Engineer: The target is a bacterial PilZ domain-containing protein. Its site combines strands and loops, with basic side chains around a tryptophan. The binder is a 125-residue nanobody.

Target sequence: MYQKYLEPVIEEFTTGDYYREVYNAKQEYFDKSGVVYEDDVEFEQRMCIFMDWYLFDRDLPGVDLPPIKYYFRKNKDAFSNEELNIYRDFCNTAHSVFRLKRFTWLRKGLVVVDLFSNKMFTVTDLEVNRGFARGDIFEARIIPFKGVCEFSRGFCFHPVEMESFIMNEIKKVRFQDKNRQTKLILQLAAMKLKHLRFQHIGIKHIYTFQSRF

Starting nanobody: DVQLVESGGGLVQPGGSLRLSCAASGFTFSIDVQGWFRQAPGKEREFIGAIDVEVSDTYYAISERGRFTISRDNSKNTLYLQMNSLRPEDTAVYYCAALTDIEVGSESPSKFDYWGQGTLVTVSS

Computed backbone of the complex, before any changes:
Amino acid sequence: MYQKYLEPVIEEFTTGDYYREVYNAKQEYFDKSGVVYEDDVEFEQRMCIFMDWYLFDRDLPGVDLPPIKYYFRKNKDAFSNEELNIYRDFCNTAHSVFRLKRFTWLRKGLVVVDLFSNKMFTVTDLEVNRGFARGDIFEARIIPFKGVCEFSRGFCFHPVEMESFIMNEIKKVRFQDKNRQTKLILQLAAMKLKHLRFQHIGIKHIYTFQSRF
Amino acid sequence: DVQLVESGGGLVQPGGSLRLSCAASGFTFSIDVQGWFRQAPGKEREFIGAIDVEVSDTYYAISERGRFTISRDNSKNTLYLQMNSLRPEDTAVYYCAALTDIEVGSESPSKFDYWGQGTLVTVSS
Repeated sequence: MYQKYLEPVIEEFTTGDYYREVYNAKQEYFDKSGVVYEDDVEFEQRMCIFMDWYLFDRDLPGVDLPPIKYYFRKNKDAFSNEELNIYRDFCNTAHSVFRLKRFTWLRKGLVVVDLFSNKMFTVTDLEVNRGFARGDIFEARIIPFKGVCEFSRGFCFHPVEMESFIMNEIKKVRFQDKNRQTKLILQLAAMKLKHLRFQHIGIKHIYTFQSRF
Repeated sequence: DVQLVESGGGLVQPGGSLRLSCAASGFTFSIDVQGWFRQAPGKEREFIGAIDVEVSDTYYAISERGRFTISRDNSKNTLYLQMNSLRPEDTAVYYCAALTDIEVGSESPSKFDYWGQGTLVTVSS
């Protein structure tokens, strides 16, 4: 549902004058989160996470705003009242690592905790919740839309056995700026990618900052 | 002793409005879901709607579209039912109920752990 409102933003900021910019952003992103190839299990998920980061978080050169905020600023005088509220909400997404605390009553949604902010969100998306289990820890983006919250399409699920490591690292940057928090999020994604590629190596040798590979 | 006490019932004309309250007391544990049911004369107890207390999500029976609003003041442990555009068929005893186990995912009266004694709402000209 929200996706149709993102289509014009994606088109504007990934083609034409911005073709080279999205290419540069892709290299920037995957240098930090790990280079992915088409045969990686999580390739499509990580491409979705990258595109969201490009649209919602990464400042465009010369304007010092990400595409979504720049799109809002450029077009707000032409928006209907409905569009104004929708695109304003798109300027306030939450990219983080979440824990699934529980399903909502009657399983109509998910109750998740943002592990950086300790904020609790109710996320409405009945068709997606079949892939979740209580206690799951995962990277995602929450998108506010028309009074509810929805997840964007890209997820990176972390092994629950590494919860203590992940929480310890989150606590180190919890009260720091968003750039430092995002850096950790991408570093954890790189560890998950390495884990998927080297399944015979003990996971505690992969989820660490002491690794030399 | 745990208690749920409804108040705010009474006689109201068709088209009128009424606000019911349900005060919860004596609970030393979390209430996970609070809801409203009603029982009209000669009928079975009917689910109206409920609130997932922790996250303030509201759920309404399909038949209760747009006339009733559920809210909760968590600082007072008080559940509210705002009823607008009342009709004679809304005449019933209105009950507050609570679940203390979120894993019980059912609108059935038999699944709710705690009940108030009810408050009578009469809609008549």

How do they meet?

Analyst: All structures and binding effects here are computed, not measured, and numbering is sequential along each chain, with no antibody scheme. Target W105 touches binder V33 in CDR1, F47 in the framework, A50 and Y59 in CDR2, and L99, I102 and F112 in CDR3. Binder D52 forms a salt bridge with target R102, binder E54 with target K101 and R102, and binder E103 with target R134.

Engineer: What do the binder replacements I102V and S106T do?

Analyst: Predicted binding is much weaker, so the start remains the running best. Binder I102 rests against target R102 and W105, while S106 only grazes target W105 and L106. The shorter valine may fill that space less well, but the variant has no reliable modelled position to check.

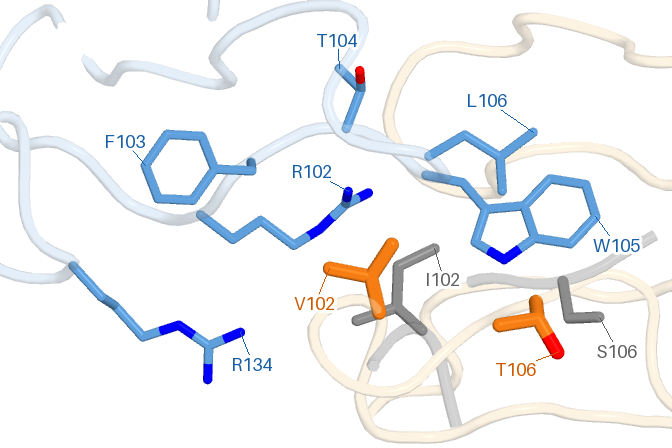
I102V and S106T, with old side chains gray, new ones orange, and target residues including R102, W105 and L106 blue. These views use one predicted model apiece and draw its polar contacts as dashes; only those that persist from model to model count as bonds in the text.

Engineer: And V55I with E107T?

Analyst: This variant scores above the start and becomes the running best. In CDR2, V55 touches target V111, whereas I55 also reaches target T104 and T122. In CDR3, T107 keeps the glutamate's contact with target L106 and adds W105. Binder Y59 also picks up target L106. Broader packing plausibly explains the gain, though either replacement could be responsible.

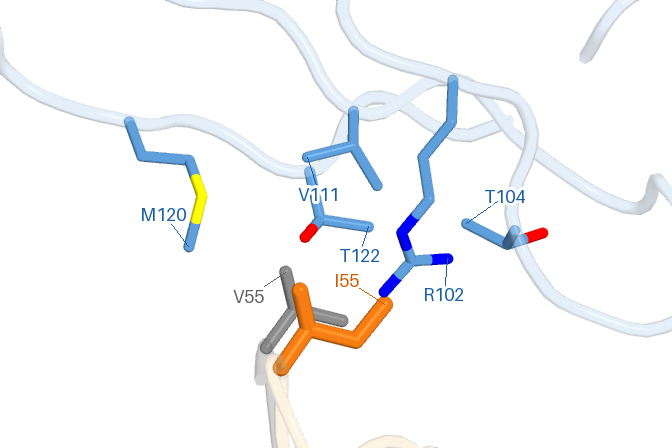
V55I beside target T104, V111 and T122.

Engineer: How about Y59L and V104Y?

Analyst: The pair is predicted to be strongly deleterious and is dropped. Binder Y59 hydrogen-bonds to the backbone of target W105, and binder V104 bonds to W105 through its own backbone. The variant cannot be placed reliably. Leucine lacks the hydroxyl, and the bulky new tyrosine might disturb CDR3, but the cause is unresolved.

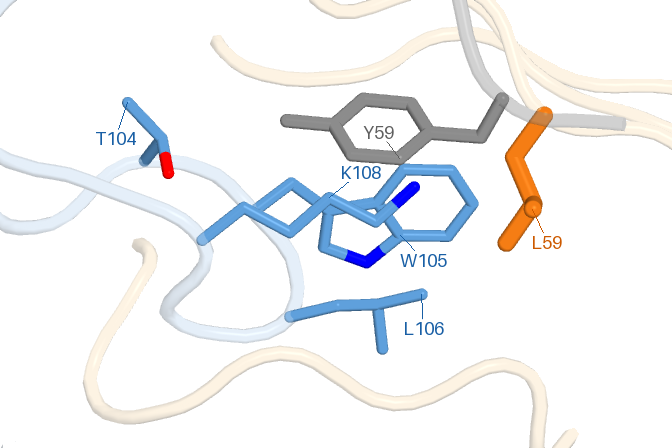
Y59L near target W105, L106 and K108.

Engineer: What about Y59N with E103D?

Analyst: Predicted binding is improved, and both replacements join the running best. Binder N59 keeps contact with target L106 but gives up the tyrosine's packing and hydrogen bond with target W105. Binder E103 pairs with target R107 and R134 in the preceding model, while the shorter D103 pairs only with R134. These losses don't explain the gain, but they suggest the tyrosine's hydrogen bond is dispensable.

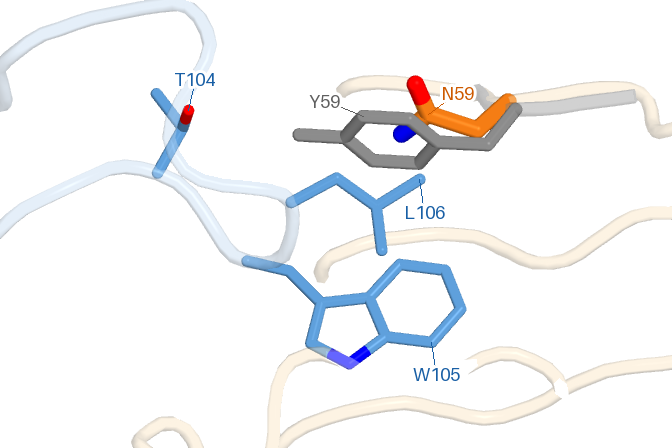
Y59N alongside target T104, W105 and L106.

Engineer: What happens with D103E and F112I?

Analyst: The variant scores far below the running best, which stands. Either acid at binder position 103 pairs with target R134, but I112 loses the phenylalanine's contact with target W105. Binder D52 also loses its hydrogen bond to the W105 backbone, and binder T107 leaves target L106. Removing the aromatic ring may loosen the fit around the tryptophan.

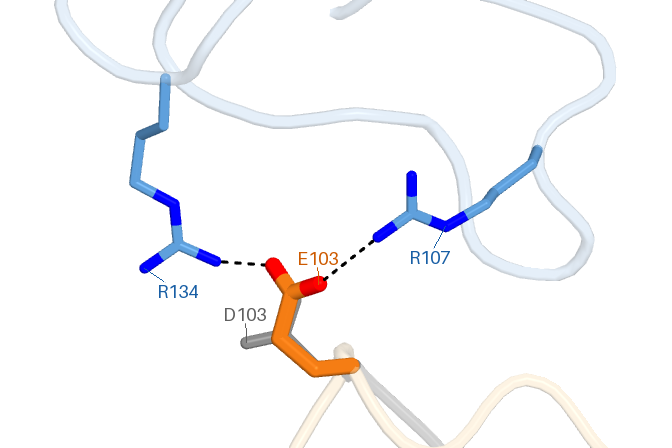
D103E with target R107 and R134.

Engineer: And D52E together with I102D?

Analyst: Predicted binding is greatly reduced, so neither is kept. Binder D52 pairs with target R102 and hydrogen-bonds to the target W105 backbone, an arrangement a longer acid might spoil. Aspartate at binder position 102 puts a charge where isoleucine supplies nonpolar packing. No dependable pose emerges to distinguish these explanations.

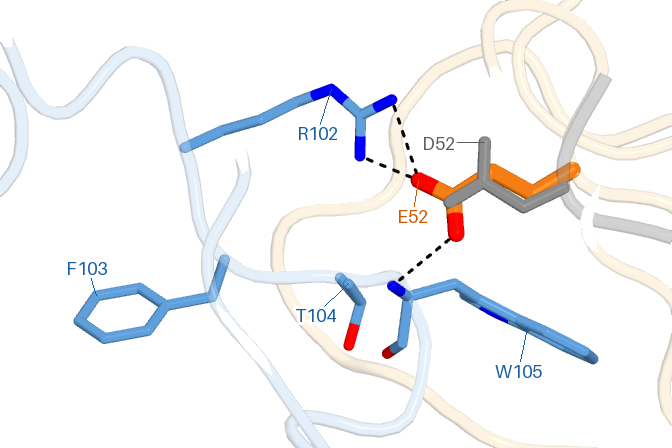
D52E near target R102, T104 and W105.

Engineer: How do I55V and S108G fare?

Analyst: They are predicted to be highly deleterious and are discarded. Binder I55 lies against target T104, V111 and T122, while binder S108 in CDR3 has no stable target contact. The variant's placement is uncertain, but valine probably surrenders the extra reach, and glycine could make the loop more flexible.

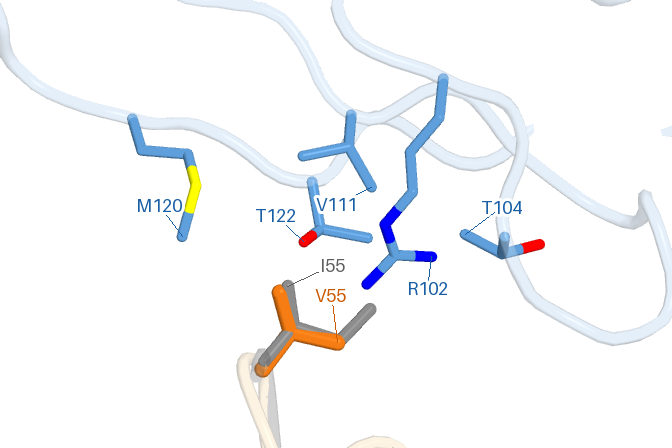
I55V, overlaid on the earlier design's pose, near target T104, V111 and T122.

Engineer: What comes of A50M with I102F?

Analyst: Predicted binding is far weaker, leaving the running best in place. Binder A50 and I102 both touch target W105, and both replacements add bulk. Crowding around the tryptophan is a reasonable inference, though there is no trustworthy complex to confirm it.

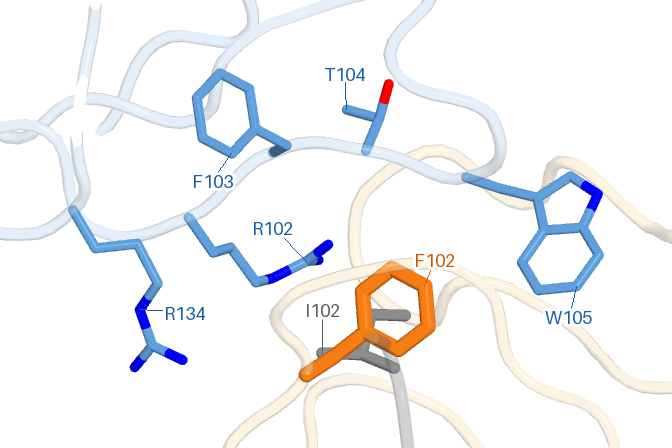
I102F beside target R102, W105 and R134.

Engineer: And L99I with F112D?

Analyst: This variant scores far below the running best and is set aside. Binder L99 and F112 give target W105 nonpolar neighbors in CDR3. Isoleucine branches closer to the backbone than leucine, and aspartate carries a charge that is costly to bury. Either might disrupt the packing, and the new contacts cannot be assigned.

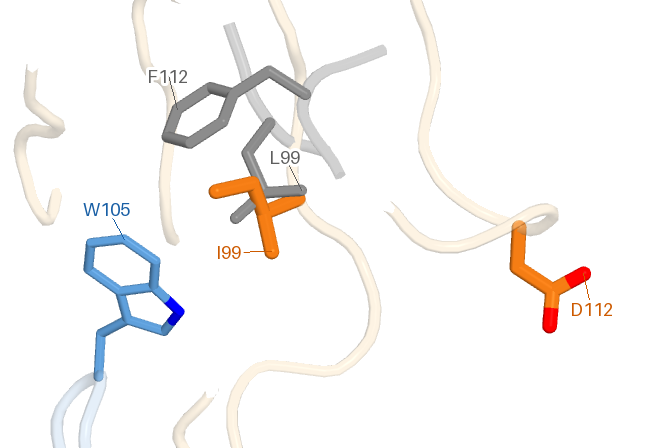
L99I and F112D around target W105.

Engineer: What about E54I and S106W?

Analyst: Predicted binding is sharply reduced, and neither carries forward. Binder E54 pairs with target K101 and R102 and touches target M120. Isoleucine cannot make those salt bridges, while tryptophan adds a large ring where binder S106 only brushes the target. Without a credible pose, both remain suspects.

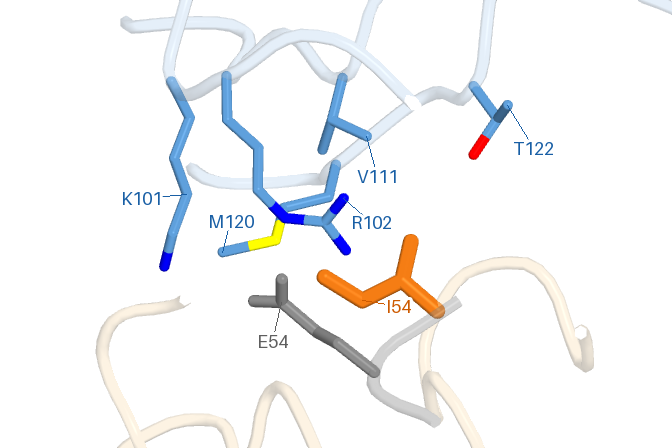
E54I near target K101, R102 and M120.

Engineer: How does I102H with S106T compare?

Analyst: It scores below the running best, which stays. Binder H102 still contacts target R102 and adds a hydrogen bond to it, but loses the isoleucine's packing against target W105. Binder T106, like serine, only skims target W105 and L106. The new hydrogen bond may not compensate for the lost tryptophan contact.

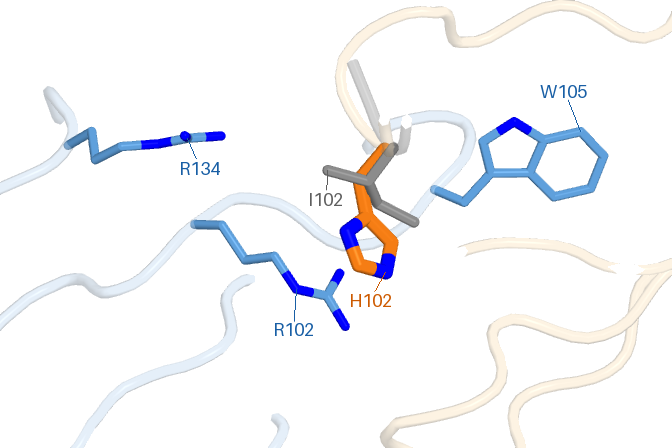
I102H with target R102, W105 and R134.

Engineer: And E54D plus T107M?

Analyst: Predicted binding is much weaker, so both are dropped. Binder D54 keeps the salt bridges to target K101 and R102, while M107 keeps target W105 but loses L106. Elsewhere, binder D32 gains a salt bridge with target R102, and the binder S106 backbone bonds to target W105. However, binder I55 loses target V111, binder L99 loses target W105, and binder D103 loses target R134. The interface seems to shift, giving up more than the new polar contacts repay.

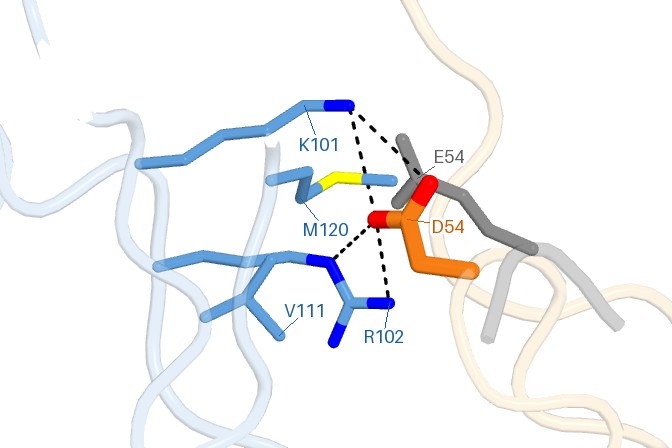
E54D beside target K101, R102, V111 and M120.

Engineer: What do D52I and E54R do?

Analyst: Together they are predicted to be strongly deleterious, and the running best holds. Both original CDR2 acids pair with target R102, and E54 also with target K101. One charge is removed and the other reversed, so attraction probably gives way to repulsion. The variant has no convincing bound arrangement.

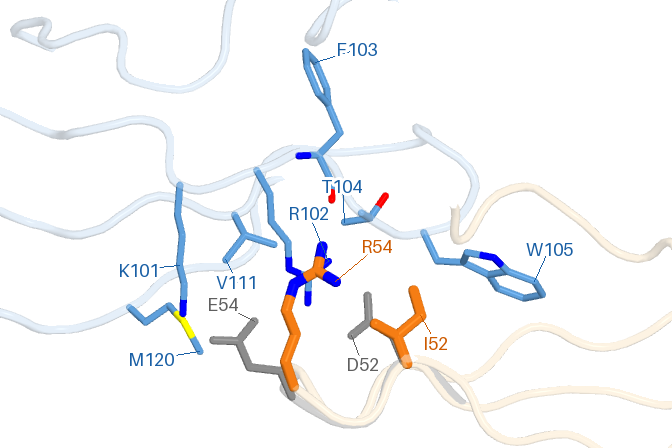
E54R and D52I, overlaid on the earlier design's pose, near target K101, R102 and W105.

Engineer: How about A50W with E54D?

Analyst: The variant scores far below the running best and is not kept. Its contacts are uncertain, but a tryptophan may not fit where little binder A50 meets target W105. Shortening binder E54, which reaches target K101 and R102, could also contribute, since both variants containing E54D fare poorly.

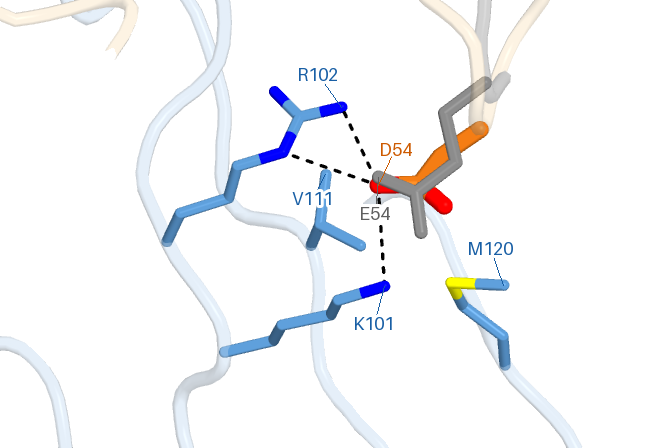
E54D near target K101, R102 and M120.

Engineer: And L99V with F112I?

Analyst: Predicted binding is reduced, so leucine and phenylalanine stay. Both touch target W105, whereas neither smaller replacement holds a steady contact with the target. Binder D52 again loses its hydrogen bond to the W105 backbone. That loss appears in both F112I variants, suggesting that CDR3 packing helps position the target loop against CDR2.

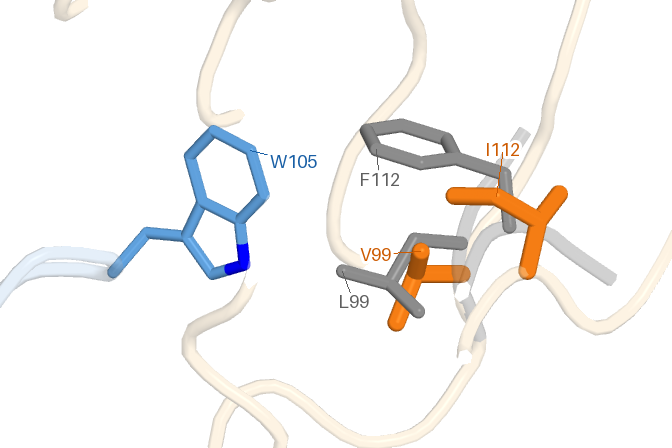
L99V and F112I beside target W105.

Engineer: What happens with V33L and I102W?

Analyst: Predicted binding is far weaker, and the running best is retained. Binder V33 and I102 already touch target W105, so larger side chains may overfill the space around it. This remains an inference, because the variant cannot be positioned with confidence.

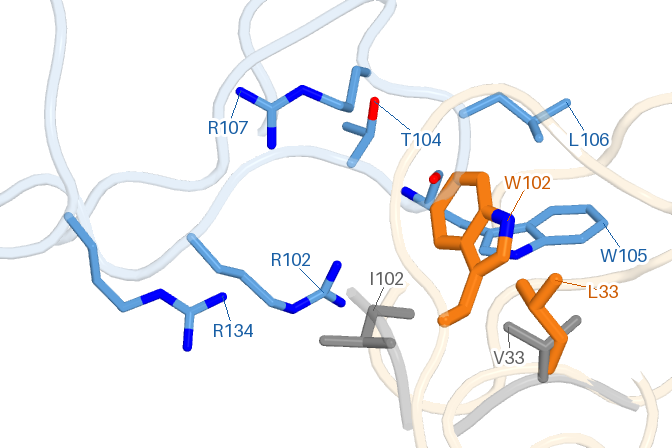
I102W and V33L, overlaid on the earlier design's pose, near target R102, W105 and L106.

Engineer: And D57L with N59E?

Analyst: The pair is predicted to be beneficial and gives a new running best. In CDR2, D57 has no lasting target contact, while L57 settles against target T104. Binder E59 keeps the asparagine's contact with target L106, adds target W105, and forms a salt bridge with target K108. Leucine suits threonine's methyl group, and glutamate offers both reach and a complementary charge, so either or both may help.

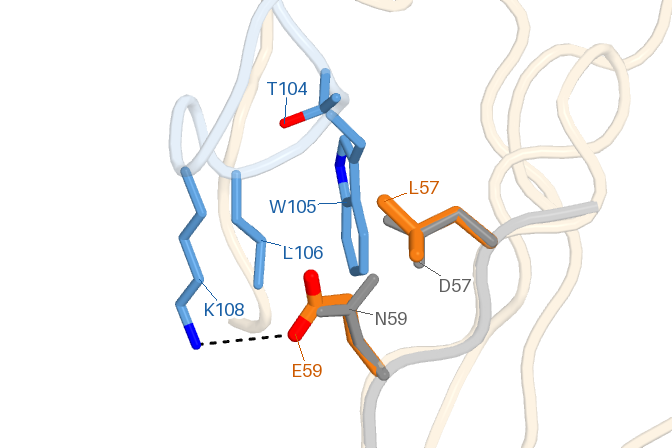
N59E and D57L with target T104, W105, L106 and K108.

Engineer: Which design is best overall?

Analyst: That variant, which scores far above the start and has a confidently predicted interface. Relative to the start, it carries V55I, D57L, Y59E, E103D and E107T.

Its sequence is: DVQLVESGGGLVQPGGSLRLSCAASGFTFSIDVQGWFRQAPGKEREFIGAIDVEISLTEYAISERGRFTISRDNSKNTLYLQMNSLRPEDTAVYYCAALTDIDVGSTSPSKFDYWGQGTLVTVSS

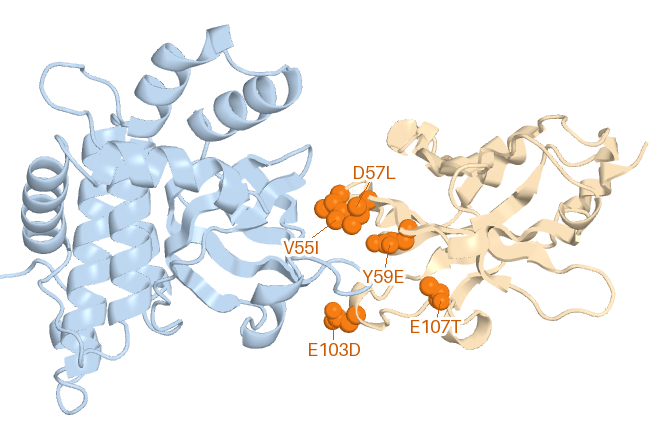
The whole final complex, with the target pale blue, the binder pale orange, and side chains that differ from the start as orange spheres.

Engineer: What does this target want from a binder?

Analyst: The predictions favor a closely fitted nonpolar pocket for target W105, built from binder V33, F47, a small A50, aliphatic L99 and I102, and aromatic F112. Around it, they favor acids facing the target's basic residues: binder D52 at target R102, E54 at target K101 and R102, E59 at target K108, and D103 at target R134. Binder I55, L57 and T107 extend the packing over the neighboring strands and loop.

Because the replacements come in pairs, individual preferences are inferred. Still, the predictions argue against enlarging binder positions 33, 50 and 102, shrinking 99, 102 and 112, putting charge into the pocket, or changing the length or charge of the acids at 52 and 54. They favor adding contacts at the rim while preserving the fit around the tryptophan.